The target is the methanogenesis regulatory histidine kinase FilI from Methanothrix harundinacea.

Target sequence: RDRLLSASAAASYSLLVNYDIDQIIIDVLQLLGEAVEADRAYIFENQTVDGEVLMSQRYEWTKGEVEPQINNPVLQSLPYHPDSSTFYEIISRGRPYVGLVKDLPESERAYLAPQGIVSILIVPIFVEDRLWGFIGFDDCHRERFWSNGEISVLQVAAGSIGGAFIR

Starting nanobody, numbered sequentially along the chain: DVQLVESGGGLVQPGGSLRLSCAASGFTFSRYYMGWFRQAPGKEREFIGAISNSGGSTYYADSEKGRFTISRDNSKNTLYLQMNSLRPEDTAVYYCAASKFWTDQYEYDYWGQGTLVTVSS

A model of the two together, with the target as the first chain:
């Protein structure tokens, strides 16, 4: 917990003082991912095309030998499937999305399970009161429980990331 | 109208055992993670543990290791808490709660009214 608070503070400072956002985001993902002991940490950005919101993976950090997903074409311009999933509804209201992949709806399991994800945490990123995207964390080995304290600190970190994208 | 109704509370001697039940209605029980909480007089509500949608995974707060067991029966829409080796410190109102998230206190959407457990000679 103290390690995660320290990591979040360091990430926020880095986002304030540097202008190379792409490299700093990758460093922040490593810092946060290591602090929560995740297997992957990543950021998706939303885009609106003809009134439909699509999500695309833009950044990724992986722990050791965990297979990267940054070049997985399934994760580019991916619809949220709001007719068959509550994912967008939950995160667009500012709520984290947390769970075991085996317990999620089929529309989400279809793209999460092939990535080897067992437990997932998603925290929304807002820019100027709009859902810009999200930061996510995977445990690929355990049915890992995400504590309220961890989620709260990561929500603050997501706010700092959103602030950096304004600039 | 969502309802969670706890039952099985009562007076029990130290060292005894008690099994609490939580009957759920008004929502799709098998799509929710379920948790148990308790609140002793004059204290803040305390997380005891949680069980996954299918019942395949359980998580217990560090303070409750080894004495309490959470289970569920999705065919009966019922959550259970088996409490063994009870101590006077376990005296509290026990609550069940339902969440869409695999977490401790964050985003529990539905709560029961509670059932009183008293551990006393």
């Amino acid at each position: 917990r103290d390690r995660l608070l320290s990591a979040s503070a360091a990430a926020s400072y880095s986002l304030l003082v540097n202008y190379d956002i792409d490299q700093i985001i990758i460093d922040v993902l490593q810092l946060l991912g290591e602090a929560v002991e995740a297997d992957r940490a990543y950021i998706f950005e939303n885009q609106t095309v003809d009134g439909e919101v699509l999500m695309s993976q833009r950044y990724e950090w992986t722990k050791g030998e965990v297979e990267p997903q940054i070049n997985n074409p399934v994760l580019q311009s991916l619809p949220y499937h709001p007719d068959s999933s509550t994912f967008y509804e939950i995160i667009s209201r500012g709520r984290p999305y947390v769970g075991l992949v085996k317990d999620l709806p089929e529309s989400e399991r279809a793209y999460l399970a092939p990535q080897g994800i067992v437990s997932i945490l998603i925290v929304p990123i807002f820019v100027e009161d709009r859902l810009w995207g999200f930061i996510g964390f995977d445990d690929c080995h355990r049915e890992r429980f995400w504590s309220n304290g961890e989620i709260s600190v990561l929500q603050v970190a997501a706010g700092s990331i959103g602030g950096a994208f304004i600039r | 109208d969502v309802q969670l109704v706890e039952s099985g509370g009562g007076l029990v001697q130290p060292g005894g055992s008690l099994r609490l039940s939580c009957a759920a209605s008004g929502f799709t029980f098998s799509r929710y993670y379920m948790g148990w909480f308790r609140q002793a007089p004059g204290k803040e509500r305390e997380f005891i543990g949680a069980i996954s949608n299918s019942g395949g995974s359980t998580y217990y707060a560090d303070s409750e290791k080894g004495r309490f067991t959470i289970s569920r029966d999705n065919s009966k829409n019922t959550l259970y808490l088996q409490m063994n080796s009870l101590r006077p410190e376990d005296t509290a109102v026990y609550y069940c709660a339902a969440s869409k998230f695999w977490t401790d206190q964050y985003e529990y959407d539905y709560w029961g009214q509670g059932t009183l457990v008293t551990v006393s000679s």

Every structure and outcome here is a computed view of the interface, not a laboratory measurement.

## Mutant 1: Asn53 to Glu

The starting nanobody, our first reference, has no reliable placement on FilI, so the contacts of its CDR2 residue Asn53 are unknown. Say we change Asn53 to Glu: is the prediction a gain, a loss or no real change in binding?

No real change, and the reference stays. Adding this long acidic side chain leaves the pose uncertain.

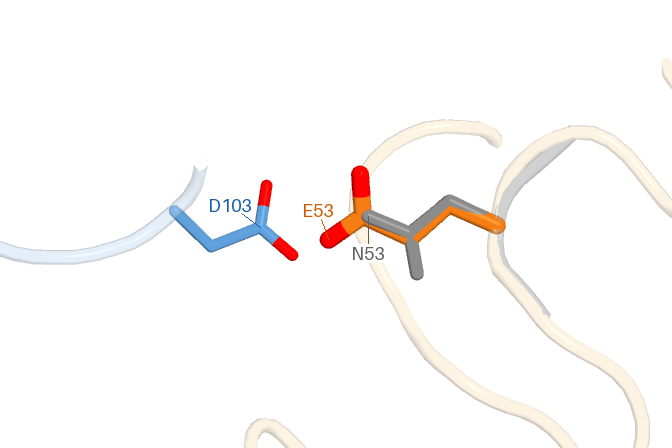
Asn53 to Glu near target Asp103, with the reference overlaid on the mutant's pose (old side chain gray, new orange, target blue). These views use one predicted model apiece and draw its polar contacts as dashes; the description keeps to bonds found in a majority of the models.

## Mutant 2: Thr103 to Met

The binder's Thr103, in CDR3, likewise has no assignable partners. What happens to predicted binding when it becomes Met?

It probably deteriorates, so Thr stays. Met replaces a small hydroxyl-bearing side chain with a long nonpolar one, but with neither pose dependable, contacts cannot explain the loss.

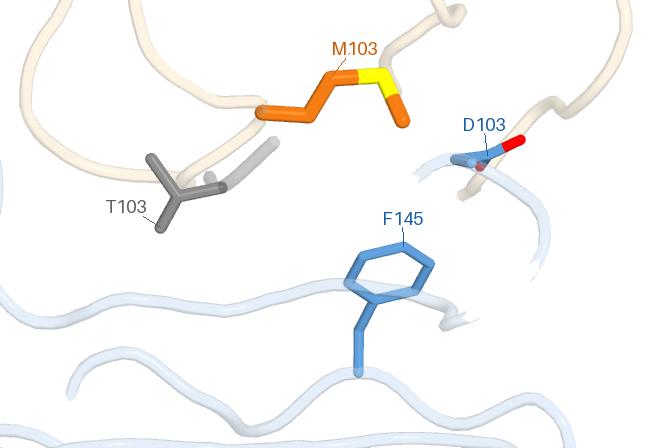
Thr103 to Met near target Asp103 and Phe145, with the reference overlaid on the mutant's pose.

## Mutant 3: Ser54 to Trp

What Ser54 touches from the binder's CDR2 is also unknown. Is the Ser54 to Trp mutant predicted to be a poorer binder than the reference?

Yes, it is modelled as poorer and is dropped. The pose remains unsettled, so crowding by the bulky indole is only a guess.

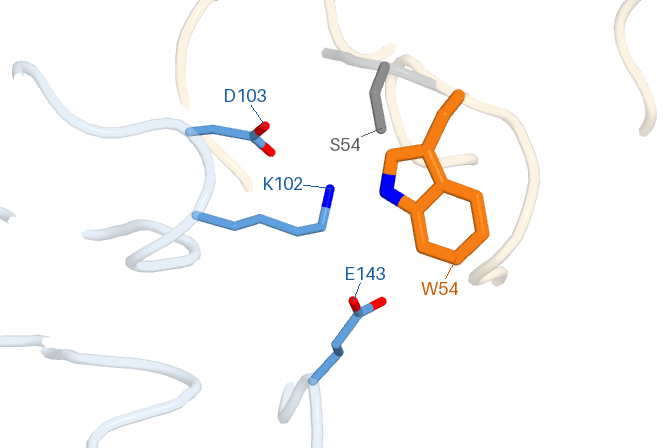
Ser54 to Trp with target Lys102, Asp103 and Glu143.

## Mutant 4: Asn53 to Asp

The binder's Asn53 still has no known partners. Does changing it to Asp cost anything in predicted binding?

No, it brings a large predicted gain and becomes the reference. The nanobody now adopts a defined pose, with Asp53 forming a salt bridge to target Lys102 despite the nearby negative charge of target Glu143. Since Glu offers the same charge without the benefit, the shorter reach of Asp probably matters.

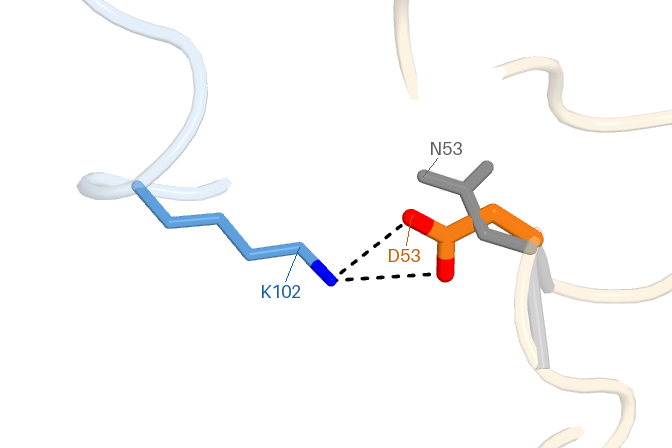
Asn53 to Asp near target Lys102, with the previous reference overlaid on the mutant's pose.

## Mutant 5: Tyr33 to Ile

In the binder's CDR1, Tyr33 rests against target Leu100 and Asp103 and hydrogen-bonds to the latter. With Tyr33 to Ile, is modelled binding tightened or loosened?

Greatly loosened, by the look of the prediction, so Tyr stays. The nanobody no longer has a clear placement, perhaps because Ile supplies neither a flat ring nor a hydrogen bond donor.

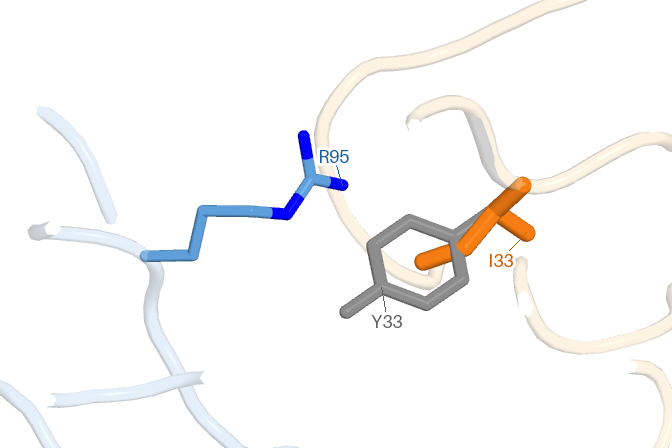
Tyr33 to Ile near target Arg95, with the reference overlaid on the mutant's pose.

## Mutant 6: Tyr106 to Asp

The binder's Tyr106, in CDR3, hydrogen-bonds to the backbone of target Pro96 and Val98 and leans on Val98. Say we put Asp there: should we expect a gain, a loss or no real change?

A large predicted loss, and the reference stands. The pose becomes uncertain. Asp is probably too short to make the same bonds, and its charge suits a valine surface poorly.

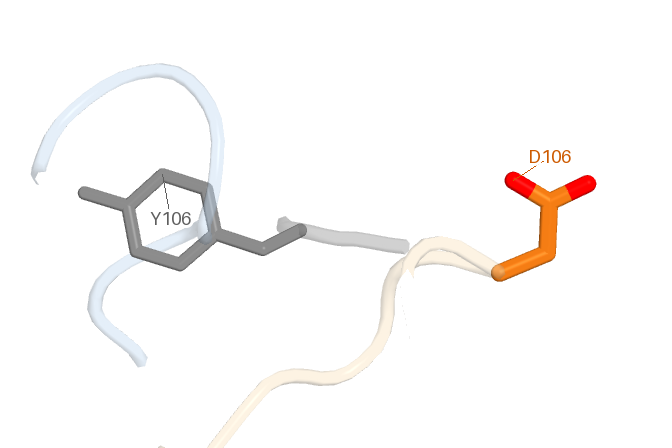
Tyr106 to Asp, with the reference overlaid on the mutant's pose and no target residues drawn.

## Mutant 7: Tyr33 to Gln

The binder's Tyr33 contacts target Leu100 and bonds to target Asp103. What happens to predicted binding with Gln in its place?

It probably deteriorates sharply, and Tyr is retained. Gln keeps the hydrogen bond but loses the packing. Elsewhere, binder Ser52 and Ser57 gain contacts with target Glu143, and binder Phe101 with target Ile90, while binder Tyr59 leaves target Ser147 and Tyr106 loses its bond to target Val98. A hydrogen bond alone seems insufficient at position 33.

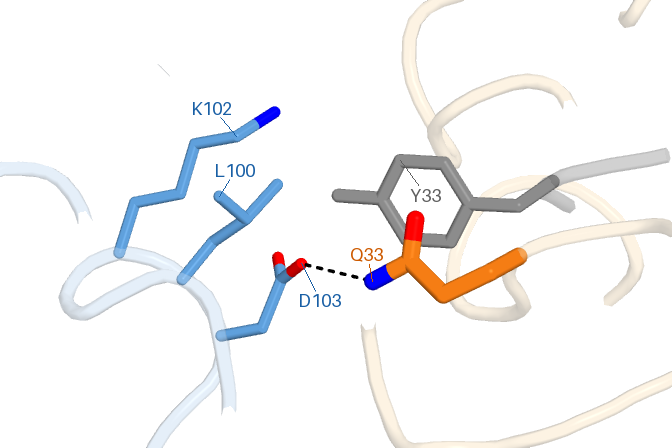
Tyr33 to Gln with target Leu100, Lys102 and Asp103.

## Mutant 8: Tyr33 to His

The reference still sets Tyr33 against target Leu100 and Asp103. Is the Tyr33 to His mutant expected to be a poorer binder?

No, it is predicted to bind better and becomes the reference. His keeps the hydrogen bond to target Asp103 without Tyr's packing. Given the results for Ile and Gln, a ring that can donate a hydrogen bond may be what suits this spot, though the contacts do not explain why His beats Tyr.

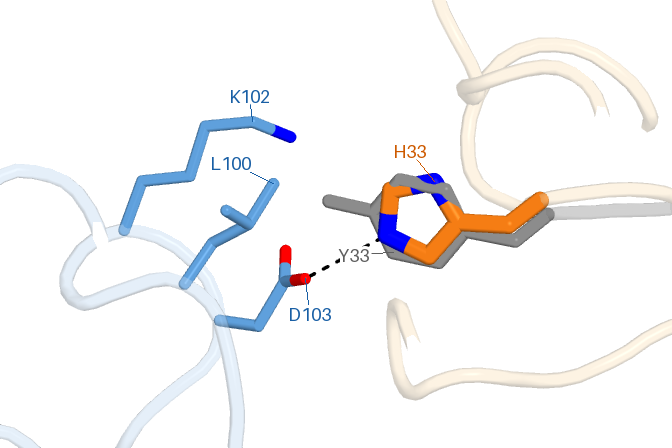
Tyr33 to His with target Leu100, Lys102 and Asp103.

## Mutant 9: Tyr106 to Leu

The binder's Tyr106 holds the target backbone at Pro96 and Val98. Does changing it to Leu cost any predicted binding?

Yes, a great deal, so Tyr stays. Leu finds no lasting contact. Binder Thr103 and Gln105 also lose touch with target Val98, and Gln105 with target Pro96. Gln105 now meets target Asn148 and binder Glu107 forms a salt bridge with target Arg95, apparently without compensating. As with Asp, the missing ring and hydroxyl are the likely cause.

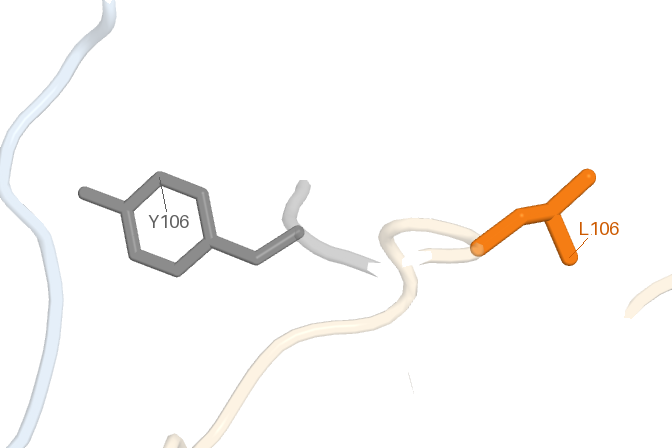
Tyr106 to Leu, with the reference overlaid on the mutant's pose and no target residues drawn.

## Mutant 10: Gln105 to Trp

In the binder's CDR3, Gln105 lies against target Pro96, Val98 and Ile151. With Gln105 to Trp, is computed binding tightened or loosened?

Seemingly neither, and the reference is unchanged. Trp keeps target Pro96 and Ile151 and trades Val98 for Asn148 and Gln155, while binder Ala50 meets target Phe145. These gains may be offset by the cost of fitting so large a ring.

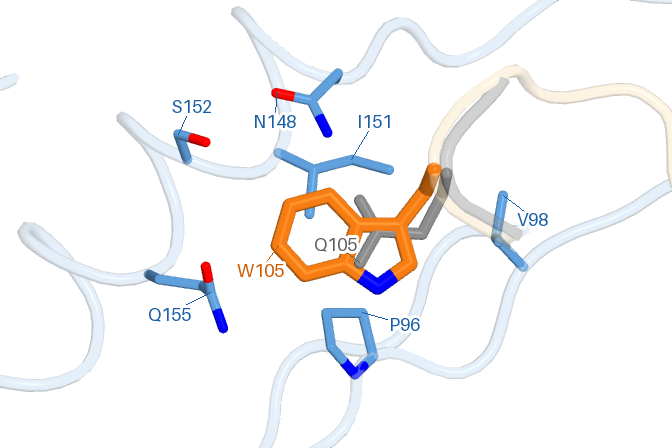
Gln105 to Trp with target Pro96, Val98, Asn148, Ile151, Ser152 and Gln155.

## Mutant 11: Gln105 to Phe

Say we instead change binder Gln105, with its contacts to target Pro96, Val98 and Ile151, to Phe. Gain, loss or no real change in predicted binding?

A gain, and this mutant becomes the reference. Phe touches target Pro96, Asn148, Ile151 and Gln155, and binder Ala50 again meets target Phe145. Trp has the same partners, so these cannot explain the difference. The smaller, wholly nonpolar ring may simply fit this partly hydrophobic patch better.

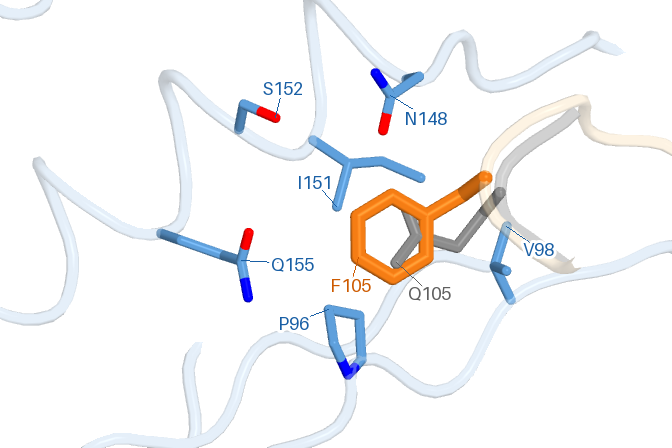
Gln105 to Phe with target Pro96, Val98, Asn148, Ile151, Ser152 and Gln155.

## Mutant 12: His33 to Met

The binder's His33 hydrogen-bonds to target Asp103. What happens to modelled binding when it becomes Met?

It probably deteriorates severely, so His stays. Met only grazes target Leu100 and Asp103. Binder Tyr106 gains packing against target Pro96, but binder Tyr59 loses target Ser147. This again suggests that position 33 needs a ring with a polar donor.

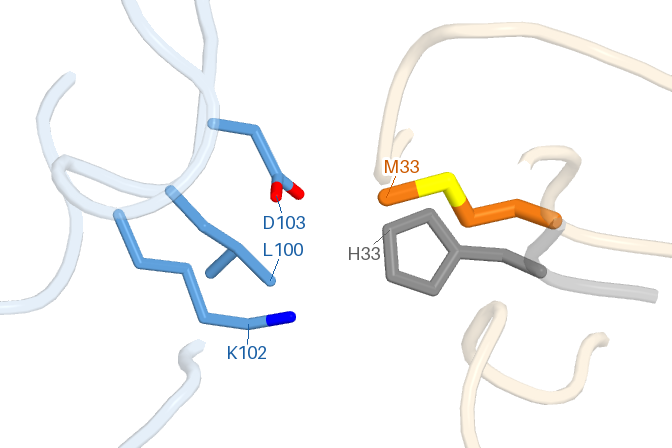
His33 to Met with target Leu100, Lys102 and Asp103.

## Mutant 13: Tyr59 to Met

In the binder's CDR2, Tyr59 sits against target Phe145 and Ser147. Is the Tyr59 to Met mutant predicted to be a poorer binder than the reference?

Yes, far poorer in the prediction, and it is set aside. No trustworthy pose remains. A flexible chain probably cannot replace the broad aromatic face beside target Phe145.

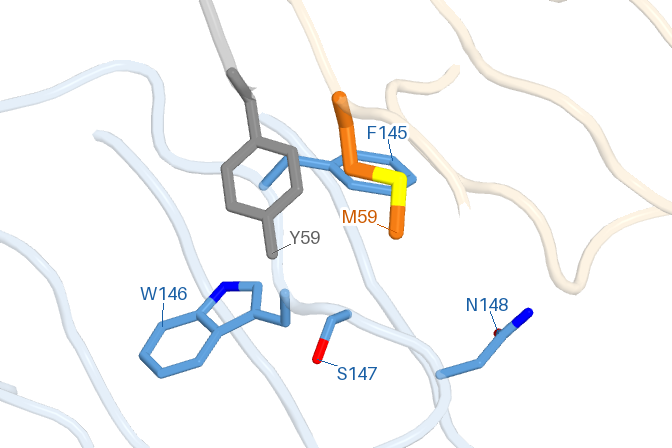
Tyr59 to Met with target Phe145, Trp146, Ser147 and Asn148.

## Mutant 14: Trp102 to His

The binder's Trp102, in CDR3, presses against target Leu100 and Phe145 and hydrogen-bonds to the backbone of target Glu143. Does changing it to His cost anything in expected binding?

Yes, the predicted loss is large, and Trp stays. The placement becomes uncertain, plausibly because His is too small to span both hydrophobic residues while reaching the backbone.

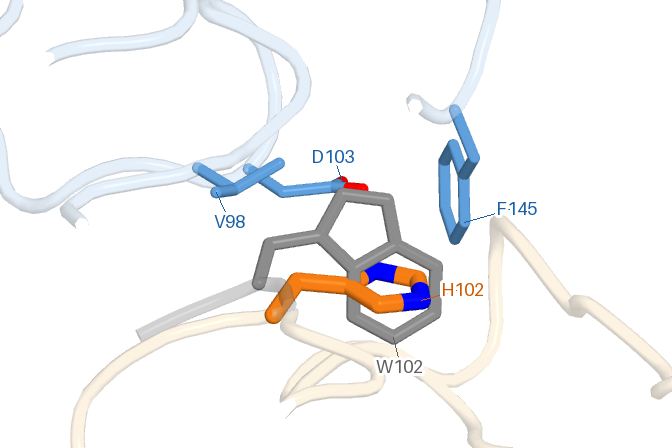
Trp102 to His near target Val98, Asp103 and Phe145, with the reference overlaid on the mutant's pose.

## What FilI wants from a binder

The best design is mutant 11, carrying Tyr33 to His, Asn53 to Asp and Gln105 to Phe. It has a confidently modelled interface and is predicted to bind far better than the start.

Its sequence: DVQLVESGGGLVQPGGSLRLSCAASGFTFSRYHMGWFRQAPGKEREFIGAISDSGGSTYYADSEKGRFTISRDNSKNTLYLQMNSLRPEDTAVYYCAASKFWTDFYEYDYWGQGTLVTVSS

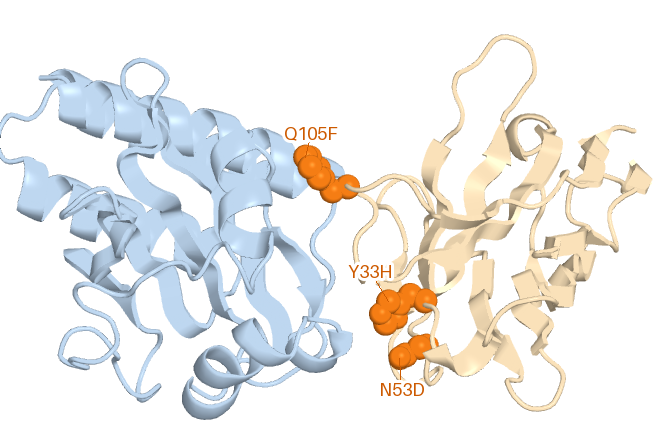
The final complex, with FilI pale blue, the nanobody pale orange and the side chains that differ from the start as orange spheres.

The predictions favor a short acid at binder position 53 to pair with target Lys102, and a hydrogen-bonding ring at 33, preferably His, for target Asp103. At binder position 105 they favor a medium-sized nonpolar ring against target Pro96 and Ile151.

They also favor keeping three binder aromatics: Tyr59 and Trp102 around target Phe145, and Tyr106 on the target backbone at Pro96 and Val98. Binder Phe47, Ala50 and Asp104 also surround target Phe145, and binder Ser57 and Thr103 hydrogen-bond to target Glu143 and the Trp146 backbone respectively, though none of these is varied in the settled pose.

The changes to avoid are those that strip the ring from binder positions 33, 59 or 106, or shrink it at 102, since each brings a large predicted loss. Extra size is not favored for its own sake either: Glu at 53 and Trp at 105 miss the predicted gains of their smaller counterparts.